# Reading an Interface: a Small Binder on the S23 Ribosomal Protein

Our target is an S23 ribosomal protein from unclassified Bacillota, shown here as what may be one domain of it.

Target sequence: MNEFLIVKNMKQFIMSLDNIIINYPRKEHVIKDRLFNDSLDILYLIYEANYSKNKRNIQVKILSKISMLDFYLERSLKNKYISEKECLKKSNQLLTITKMVHGWIKSDKSKL

The starting design is a 63-residue minibinder with two helices, a loop between them and a loop-rich tail.

Starting binder sequence: MDDAEQIAARYFPRLLAFVERLLREPGSDDSEEALRLYREVADFRRAVEAGDGEPYYRREDDD

Folding the sequences together gives this model.
């Protein structure tokens, strides 16, 4: 089954998190859990929106959660848990997903 | 004004500030990637301001 392109990109982001969260200190388990679980939540919301007739509220929630991931990445960079190269790669992945969600919203002709 | 456009516009200033900082640092190994990301953010900002979302949404497009 061909995957929805937003799903494909979100799965790639989630899988690439394994490579960077291994370097977080054990006492930073809260930021690790939030980064990983919020990413899984976004994937779930993408599926939920895809099956919904009225998907606008879900799509906006996806954008809000992406903004939170961006904040977690920025904090991780400031604390030196991730490199600038890793942060740049993750930021590019989130931008790609943000672009796709924005286009998904604009393609919806049933604006309320 | 579209609520989704308002949320997307809020995302741009933080991403732009990050990329601009990377481009100002001498000897950055990631300058090519940072420049590419800067261009993509700028292009996306123009699309959002114009209300144009169609170039970024492709259900079946893998390229």
């Amino acid at each position: 089954m061909n995957e929805f392109l937003i799903v494909k990109n979100m799965k790639q982001f989630i899988m690439s998190l394994d490579n960077i969260i291994i370097n977080y200190p054990r006492k930073e388990h809260v930021i690790k859990d939030r980064l990983f679980n919020d990413s899984l939540d976004i994937l779930y919301l993408i599926y939920e929106a895809n099956y919904s007739k009225n998907k606008r509220n879900i799509q906006v929630k996806i954008l809000s959660k992406i903004s939170m991931l961006d904040f977690y990445l920025e904090r991780s960079l400031k604390n030196k848990y991730i490199s600038e190269k890793e942060c740049l790669k993750k930021s590019n992945q989130l931008l790609t997903i943000t672009k796709m969600v924005h286009g998904w919203i604009k393609s919806d002709k049933s604006k309320l | 004004m579209d609520d989704a456009e308002q949320i997307a516009a809020r995302y741009f200033p933080r991403l732009l500030a990050f990329v601009e900082r990377l481009l100002r640092e001498p000897g950055s190994d990631d300058s090519e990637e940072a420049l590419r990301l800067y261009r993509e953010v700028a292009d996306f900002r123009r699309a959002v301001e114009a209300g144009d979302g169609e170039p970024y949404y492709r259900r079946e497009d893998d390229d």

How does it sit? We can't say: the model places it nowhere with confidence, so we have no contacts to read yet. Everything here is computed, not measured: the structures are predicted, and each mutant is judged from its predicted complex. Each one is built on the current lead, the best design so far.

## 1. L22V + E25R + D30N + Y57F

We begin with four swaps. L22 is on helix 1, E25 and D30 are in the loop between the helices, and Y57 is in the tail. What the old residues touch is unknown.

The mutant ranks higher than the start and becomes the current lead. Now there is a pose to read. V22 rests against the target's E84 and L88, R25 forms a salt bridge with E84, and N30 hydrogen-bonds to E84 while packing against K85 and L88. F57 only grazes S107. A likely contributor is charge: E25 and D30 were acidic, and target E84 is acidic too.

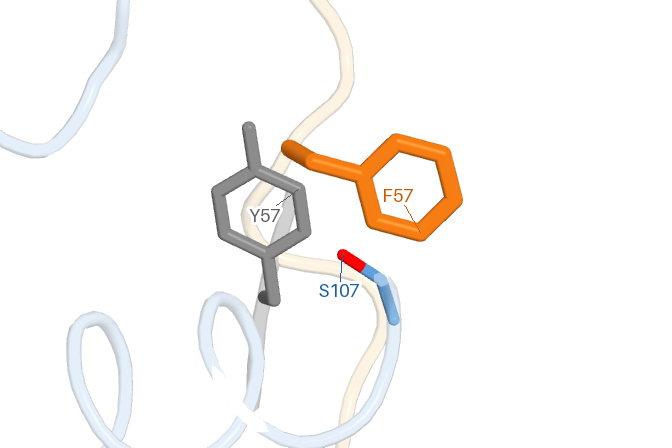
Y57F near target S107, with the old binder laid onto the new pose; the old side chain is gray, the new one orange and the target blue. Dashes in these pictures mark polar contacts in a single prediction; the description keeps to bonds found in a majority of the models.

## 2. V22Y + N30Y + E40I + D52Y

Two of these positions have just changed. In the lead, V22 lies on target E84 and L88, and N30 bonds to E84 beside K85 and L88. E40, on helix 2, lightly touches N92, L95 and K99. D52, in the tail, has no lasting contact.

This mutant ranks far lower, and the lead stays. The model no longer settles on a placement, so there are no new contacts to compare. Perhaps the bulky tyrosines fit poorly where smaller V22 and N30 sat, but four swaps at once leave the cause open.

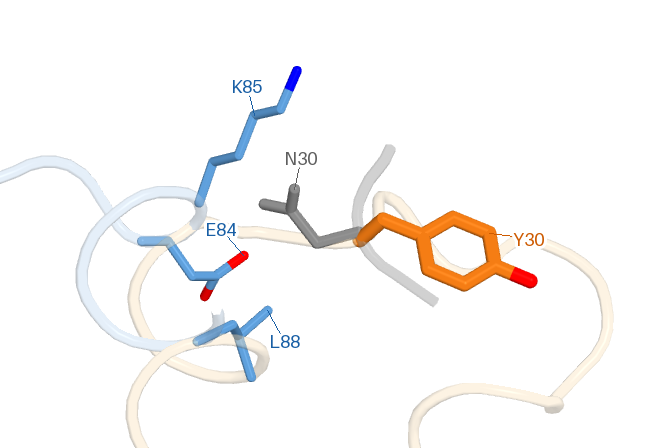
N30Y near target E84, K85 and L88, with the mutant laid onto the earlier design's pose.

## 3. R21Y + N30Q

R21, on helix 1, brushes target L77. N30 is the loop residue bonded to E84.

Predicted affinity hardly moves, and the lead is kept. Y21 now packs against L77 and K78. Q30 keeps its touch on E84, K85 and L88 but loses the hydrogen bond. Elsewhere, R14 gains F71 and F18 gains E74, while F44 lets go of L95 and T98, and the binder's D29 comes close to like-charged E84. Gains and losses may roughly cancel.

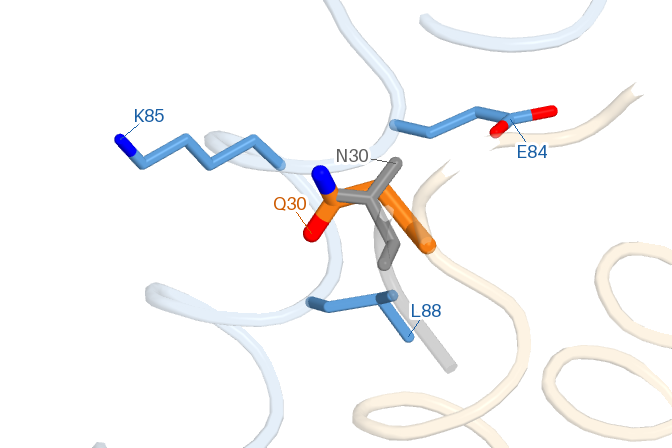
N30Q near target E84, K85 and L88.

## 4. E5Q + R14Y + S28T + E33Y

On helix 1, E5 lightly touches target H102, and R14 makes salt bridges with D70 and E74. S28, in the loop, grazes E84; E33, on helix 2, grazes K85 and L88.

The mutant is predicted to bind worse, so we return to the lead. Its pose is uncertain. The most visible loss on paper is R14's positive charge, which tyrosine cannot supply to two acidic target residues, though the other swaps may share the blame.

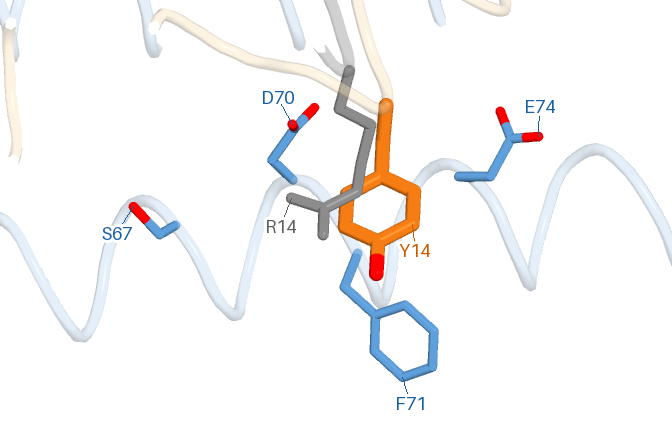
R14Y near target S67, D70, F71 and E74.

## 5. D2T + F44A + V48A + Y56E

D2, near the start of the chain, has salt bridges with target R56 and K109. On helix 2, F44 covers L95, T98, K99 and H102, and V48 leans on H102. Y56, in the tail, lightly meets M100.

Predicted affinity falls sharply, and the lead is unchanged. No dependable pose remains. Alanine is much smaller than phenylalanine, so F44A probably gives up a good deal of surface, but the test doesn't isolate it.

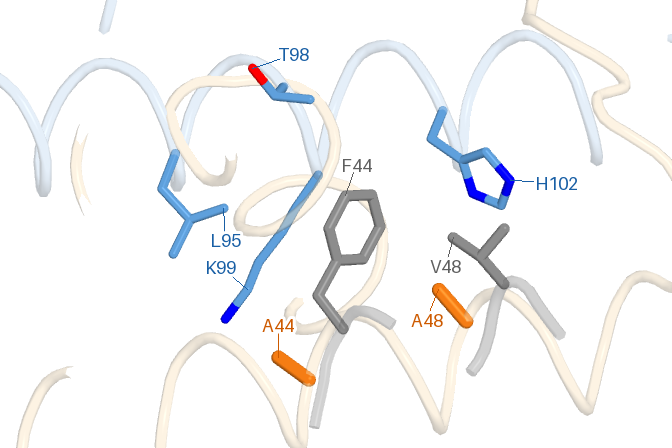
F44A and V48A near target L95, T98, K99 and H102, with the mutant laid onto the earlier design's pose.

## 6. D3E

Now a single swap. D3, at the start of helix 1, packs against target V60. Glutamate keeps the charge and adds length.

The mutant ranks level with the lead, which stays. E3 has no lasting contact of its own, while R14 gains one with F71. With the charge conserved, a small effect is unsurprising.

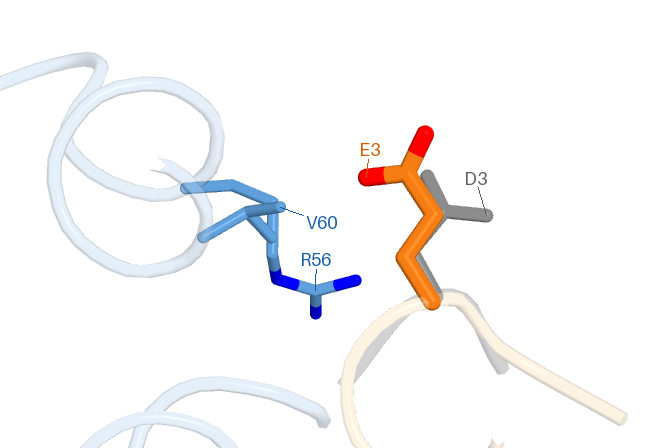
D3E near target R56 and V60.

## 7. G53T

G53 sits in the tail loop, where it only skims target H102 and K106. Threonine adds a small side chain with a hydroxyl.

This mutant ranks far higher and becomes the current lead. T53's side chain hydrogen-bonds to the backbone of H102 and packs on that residue. Nearby, E54 now packs on K106, R59 forms a backbone-to-backbone bond with L5, and D61 reaches L5. A4 loses I105 and V48 loses H102. Because the swap is alone, the gain belongs to it, and the likely reason is the hydroxyl that glycine lacks.

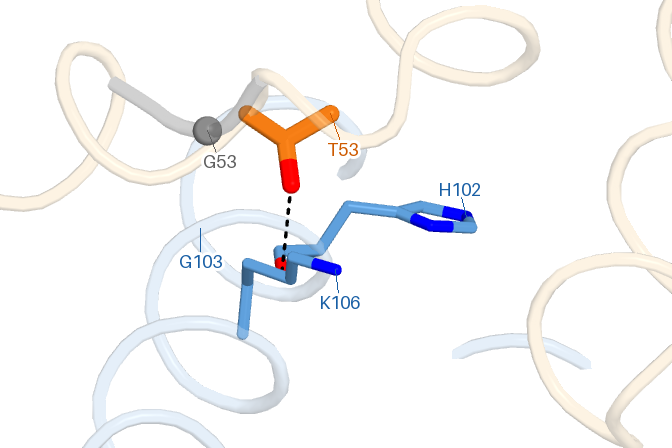
G53T near target H102, G103 and K106.

## 8. E40S + G51I

E40 lightly touches target N92, L95 and K99. G51, in the tail loop, gives a backbone hydrogen bond to K106.

The mutant is predicted to bind much worse, and the lead holds. The pose is lost. Isoleucine is far bulkier than glycine and may disturb the loop, but this pair can't separate that from the change at 40.

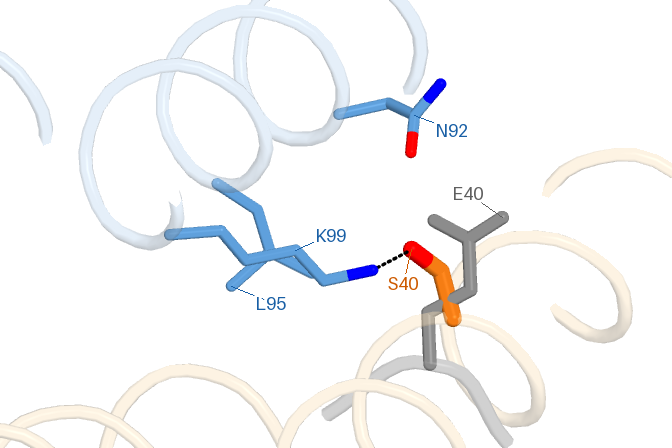
E40S near target N92, L95 and K99.

## 9. L37M + T53A + E60A + D61L

L37, on helix 2, packs on target N92. In the tail, T53 holds H102, E60 lies against N2, and D61 against L5.

Predicted affinity drops a long way; the lead remains. Again there is no reliable placement. Alanine has no hydroxyl, so T53A must give up the side-chain bond to H102, which may be part of the story.

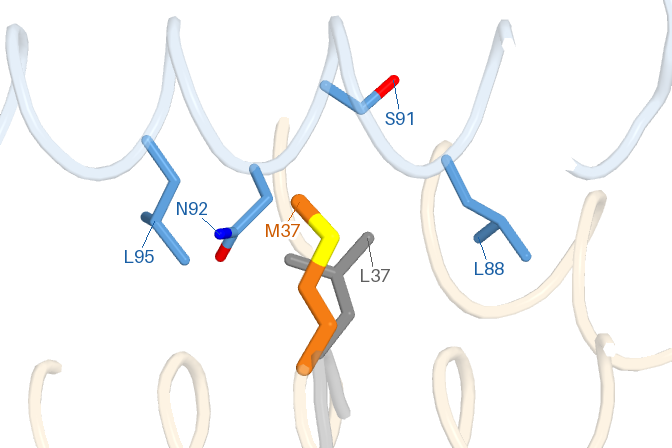
L37M near target L88, S91, N92 and L95.

## 10. L15F + Y56L

L15, on helix 1, lightly touches target S91 and L95. Y56, in the tail, now packs on K99.

The mutant ranks far lower and is not carried forward. Without a confident pose, we can't tell whether the larger ring at 15 or the lost ring at 56 matters more.

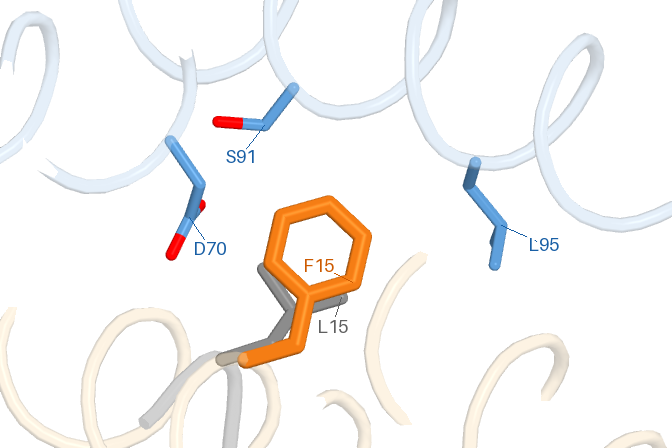
L15F near target D70, S91 and L95.

## 11. R14Q + F18Y + F44D + G51Y

On helix 1, R14 hydrogen-bonds to the backbone of target S67, and F18 packs among L77, C87 and L88. F44 still covers L95, T98, K99 and H102, and G51 still bonds to K106 through its backbone.

This one, too, is predicted to bind far worse, so the lead stands. The placement is lost. Aspartate is small and charged, a poor stand-in for phenylalanine beside L95, but four swaps share this result.

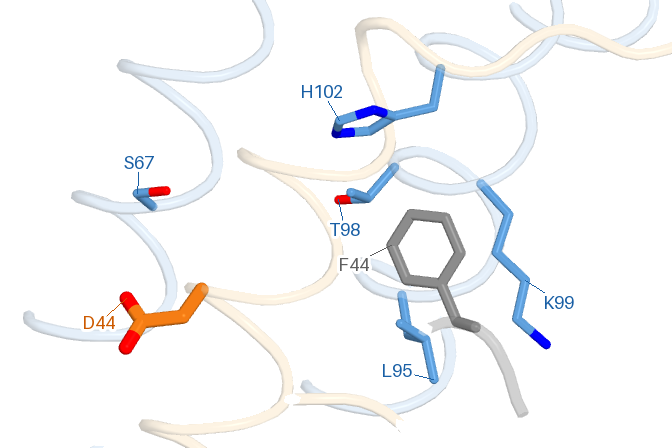
F44D near target S67, L95, T98, K99 and H102, with the mutant laid onto the earlier design's pose.

## 12. F18T + R21K

F18 fills the space by target L77, C87 and L88. One turn along helix 1, R21 makes a salt bridge with E74.

The mutant ranks lower, and we keep the lead. This time the pose can be read. T18 has only light contacts with D70, E74, L77, C87 and S91, and K21 only grazes E74 and K78. D3 also loses V60, and D61 loses L5. Threonine's smaller, more polar side chain probably covers the greasy patch less well.

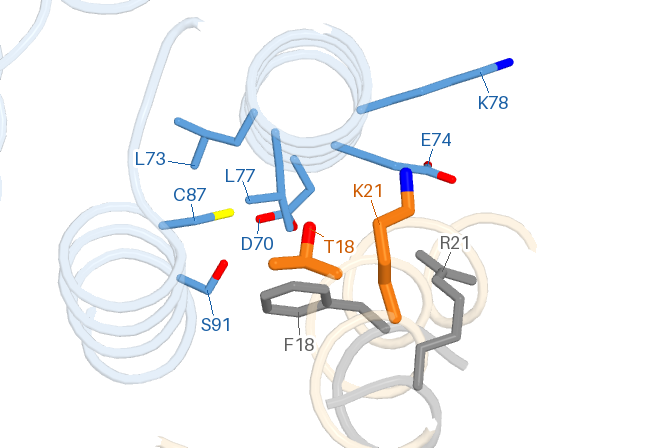
F18T and R21K near target D70, L73, E74, L77, K78, C87 and S91.

## 13. R21I + F44L + E54L + E60Q

R21 pairs with target E74, and F44 covers L95, T98, K99 and H102. In the tail, E54 packs on K106 and S107, and E60 on N2.

Predicted affinity falls, so the lead is kept. I21 still packs on E74 but has no charge to offer it. L44 keeps only K99, L54 keeps only S107, and Q60 lightly meets N2, E3 and L5. F18 gains E74 and S91, and V41 gains L95; D3, I7 and Y11 lose V60, L63 and D70. The lost charges and the smaller side chain at 44 are plausible causes, not separable here.

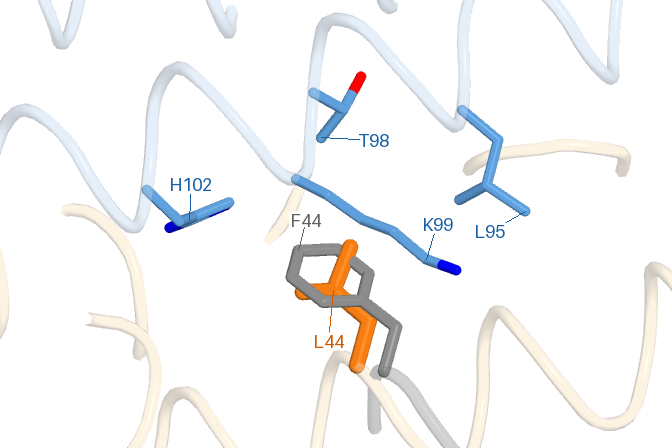
F44L near target L95, T98, K99 and H102.

## 14. A34R

A34, on helix 2, packs on target L88. Arginine adds length and a positive charge close to E84.

The mutant ranks far lower, and the lead stays. Yet R34 does form a salt bridge with E84 and still packs on L88, while F18 gains L73 and E74. Against that, D2 loses K109, D3 loses V60 and Y11 loses D70. The contacts don't fully explain so large a drop; the bulk of arginine may cost more than its charge earns.

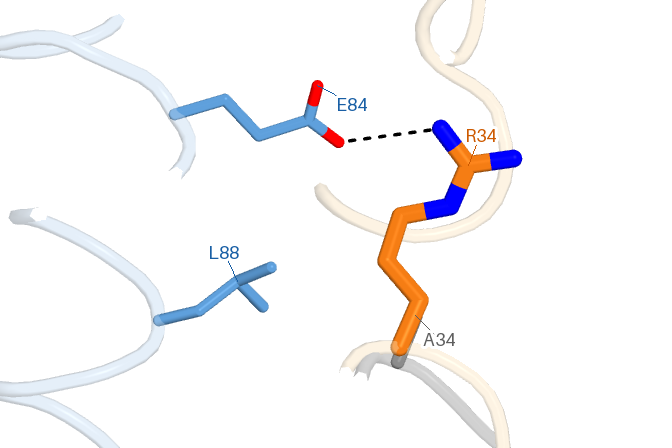
A34R near target E84 and L88.

## 15. E54V

E54, in the tail, lies against target K106 and S107.

Alone, this swap makes predicted affinity fall steeply, and the lead is unchanged. V54 has no lasting contact. V48 picks up H102, but G51 loses its bond to K106, and R59 loses F4 and its backbone bond with L5. Valine cannot offer a negative charge near K106, which probably contributes.

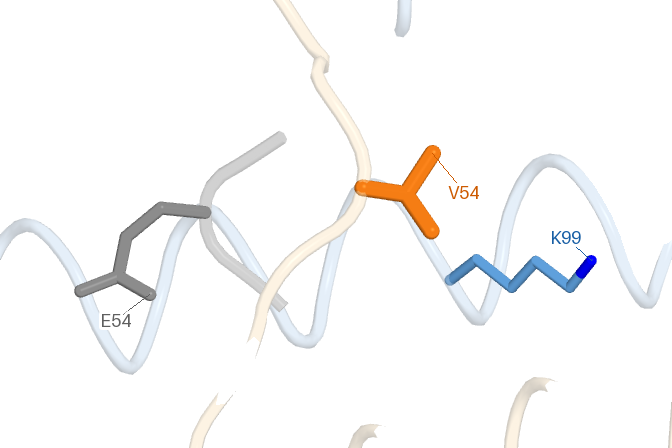
E54V near target K99, with the old binder laid onto the new pose.

## 16. A8T + F12L

Both swaps are on helix 1. A8 grazes target H102, and F12 has no lasting contact.

The mutant is predicted to bind better and becomes the current lead. T8 hydrogen-bonds to H102, and L12 lightly touches L95. Y11 gains T98, R14 gains a bond to S67, and L15 packs on L95; G51 loses its bond to K106. Threonine's hydroxyl can make a bond that alanine's side chain cannot, though L12 may also help.

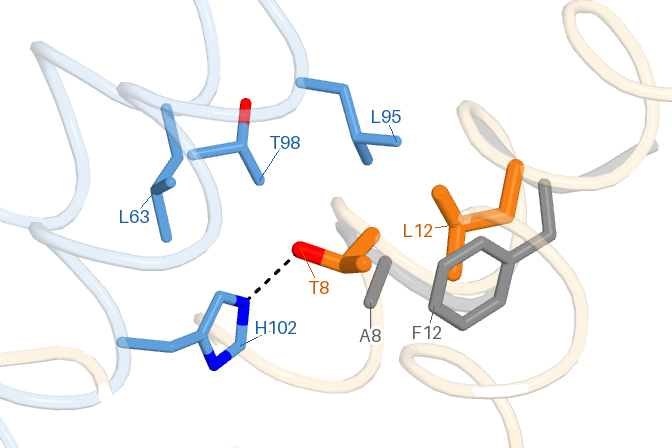
A8T and F12L near target L63, L95, T98 and H102.

## 17. D3E + E40S + F44L + E54S

D3 now has a salt bridge with target R56 and packs on V60. E40 skims L95 and K99, F44 covers L95, T98, K99 and H102, and E54 packs on K106 and S107.

The mutant ranks about even, so the lead stays. E3 keeps V60 but not R56. S40 packs on L95 and bonds to K99 through both backbone and side chain. L44 keeps only K99, and S54 only K106. R14 gains E74 and loses S67, F18 gains E84, D2 loses R56, and R21 loses E74. The new polar contacts at 40 may offset losses elsewhere.

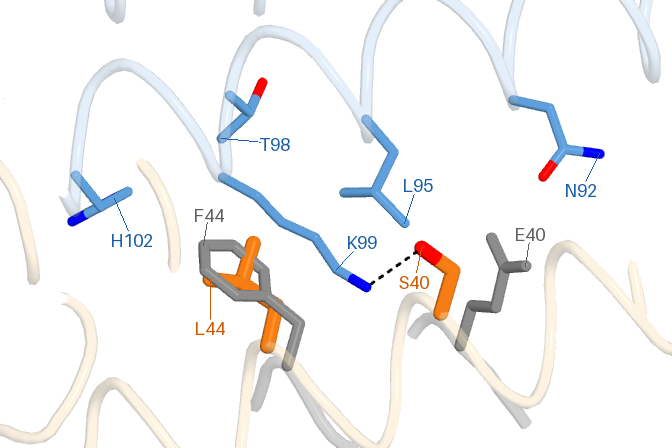
F44L and E40S near target N92, L95, T98, K99 and H102.

## 18. E40V

E40, on helix 2, has only light contact with target L95 and K99.

Predicted affinity is essentially unchanged, and the lead is not replaced. V40 packs on L95, T8 packs on H102, and G51 regains its bond to K106. In exchange, T53 loses its bond to H102, E54 loses S107 and F57 loses G103. A greasy side chain suits L95, but the trade looks even.

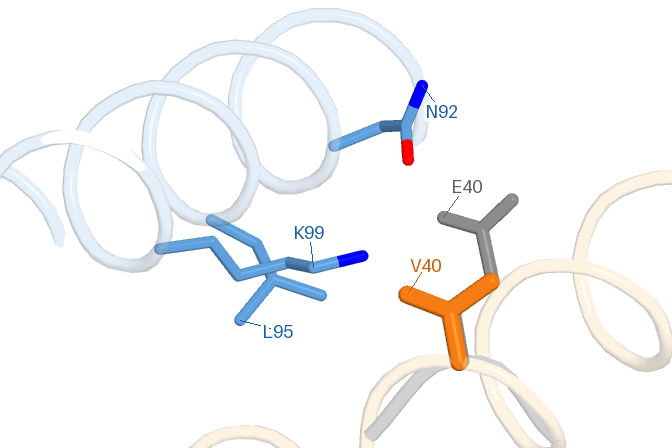
E40V near target N92, L95 and K99.

## Where we end up

The overall best is the A8T + F12L mutant, which also carries L22V, E25R, D30N, G53T and Y57F. It ranks far higher than the start, with a confident predicted interface. Whether it truly binds is unknown.

Best binder sequence: MDDAEQITARYLPRLLAFVERVLRRPGSDNSEEALRLYREVADFRRAVEAGDTEPYFRREDDD

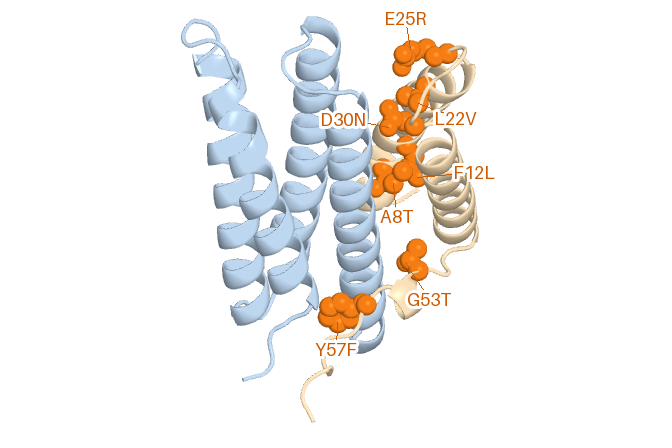
The whole complex, target pale blue and binder pale orange, with the side chains that differ from the start as orange spheres.

## What this target wants from a binder

The predictions favor a greasy center with matched charges around it. On the binder, F18 suits the target's L77, C87 and L88, and F44 suits the stretch from L95 to H102. Smaller or more polar replacements for F18 do worse in company, and so do alanine and aspartate at 44. Leucine at 44 is less clear, since one combination holding it ranks level.

Around that center, charge should oppose charge. Positive R14, R21 and R25 face the target's acidic D70, E74 and E84, while D2 and D3 face R56. Glutamate serves about as well at 3. Position 21 is more forgiving than it looks, as tyrosine there ranks level alongside N30Q.

In the tail, the clearest lessons come from single swaps: threonine at 53 to hold H102, and no valine in place of E54 near K106. Serine at 54 appears only in a combination that ranks level. Y56, on K99, looks worth keeping, though its replacements were never tested alone.

The predictions also warn against bulk. Arginine at 34 does badly despite its new salt bridge, and larger residues at G51 appear only in mutants that fall far. Position 40 seems flexible: valine alone changes little. The broader lesson is that a new contact helps only if the rest of the interface stays in place.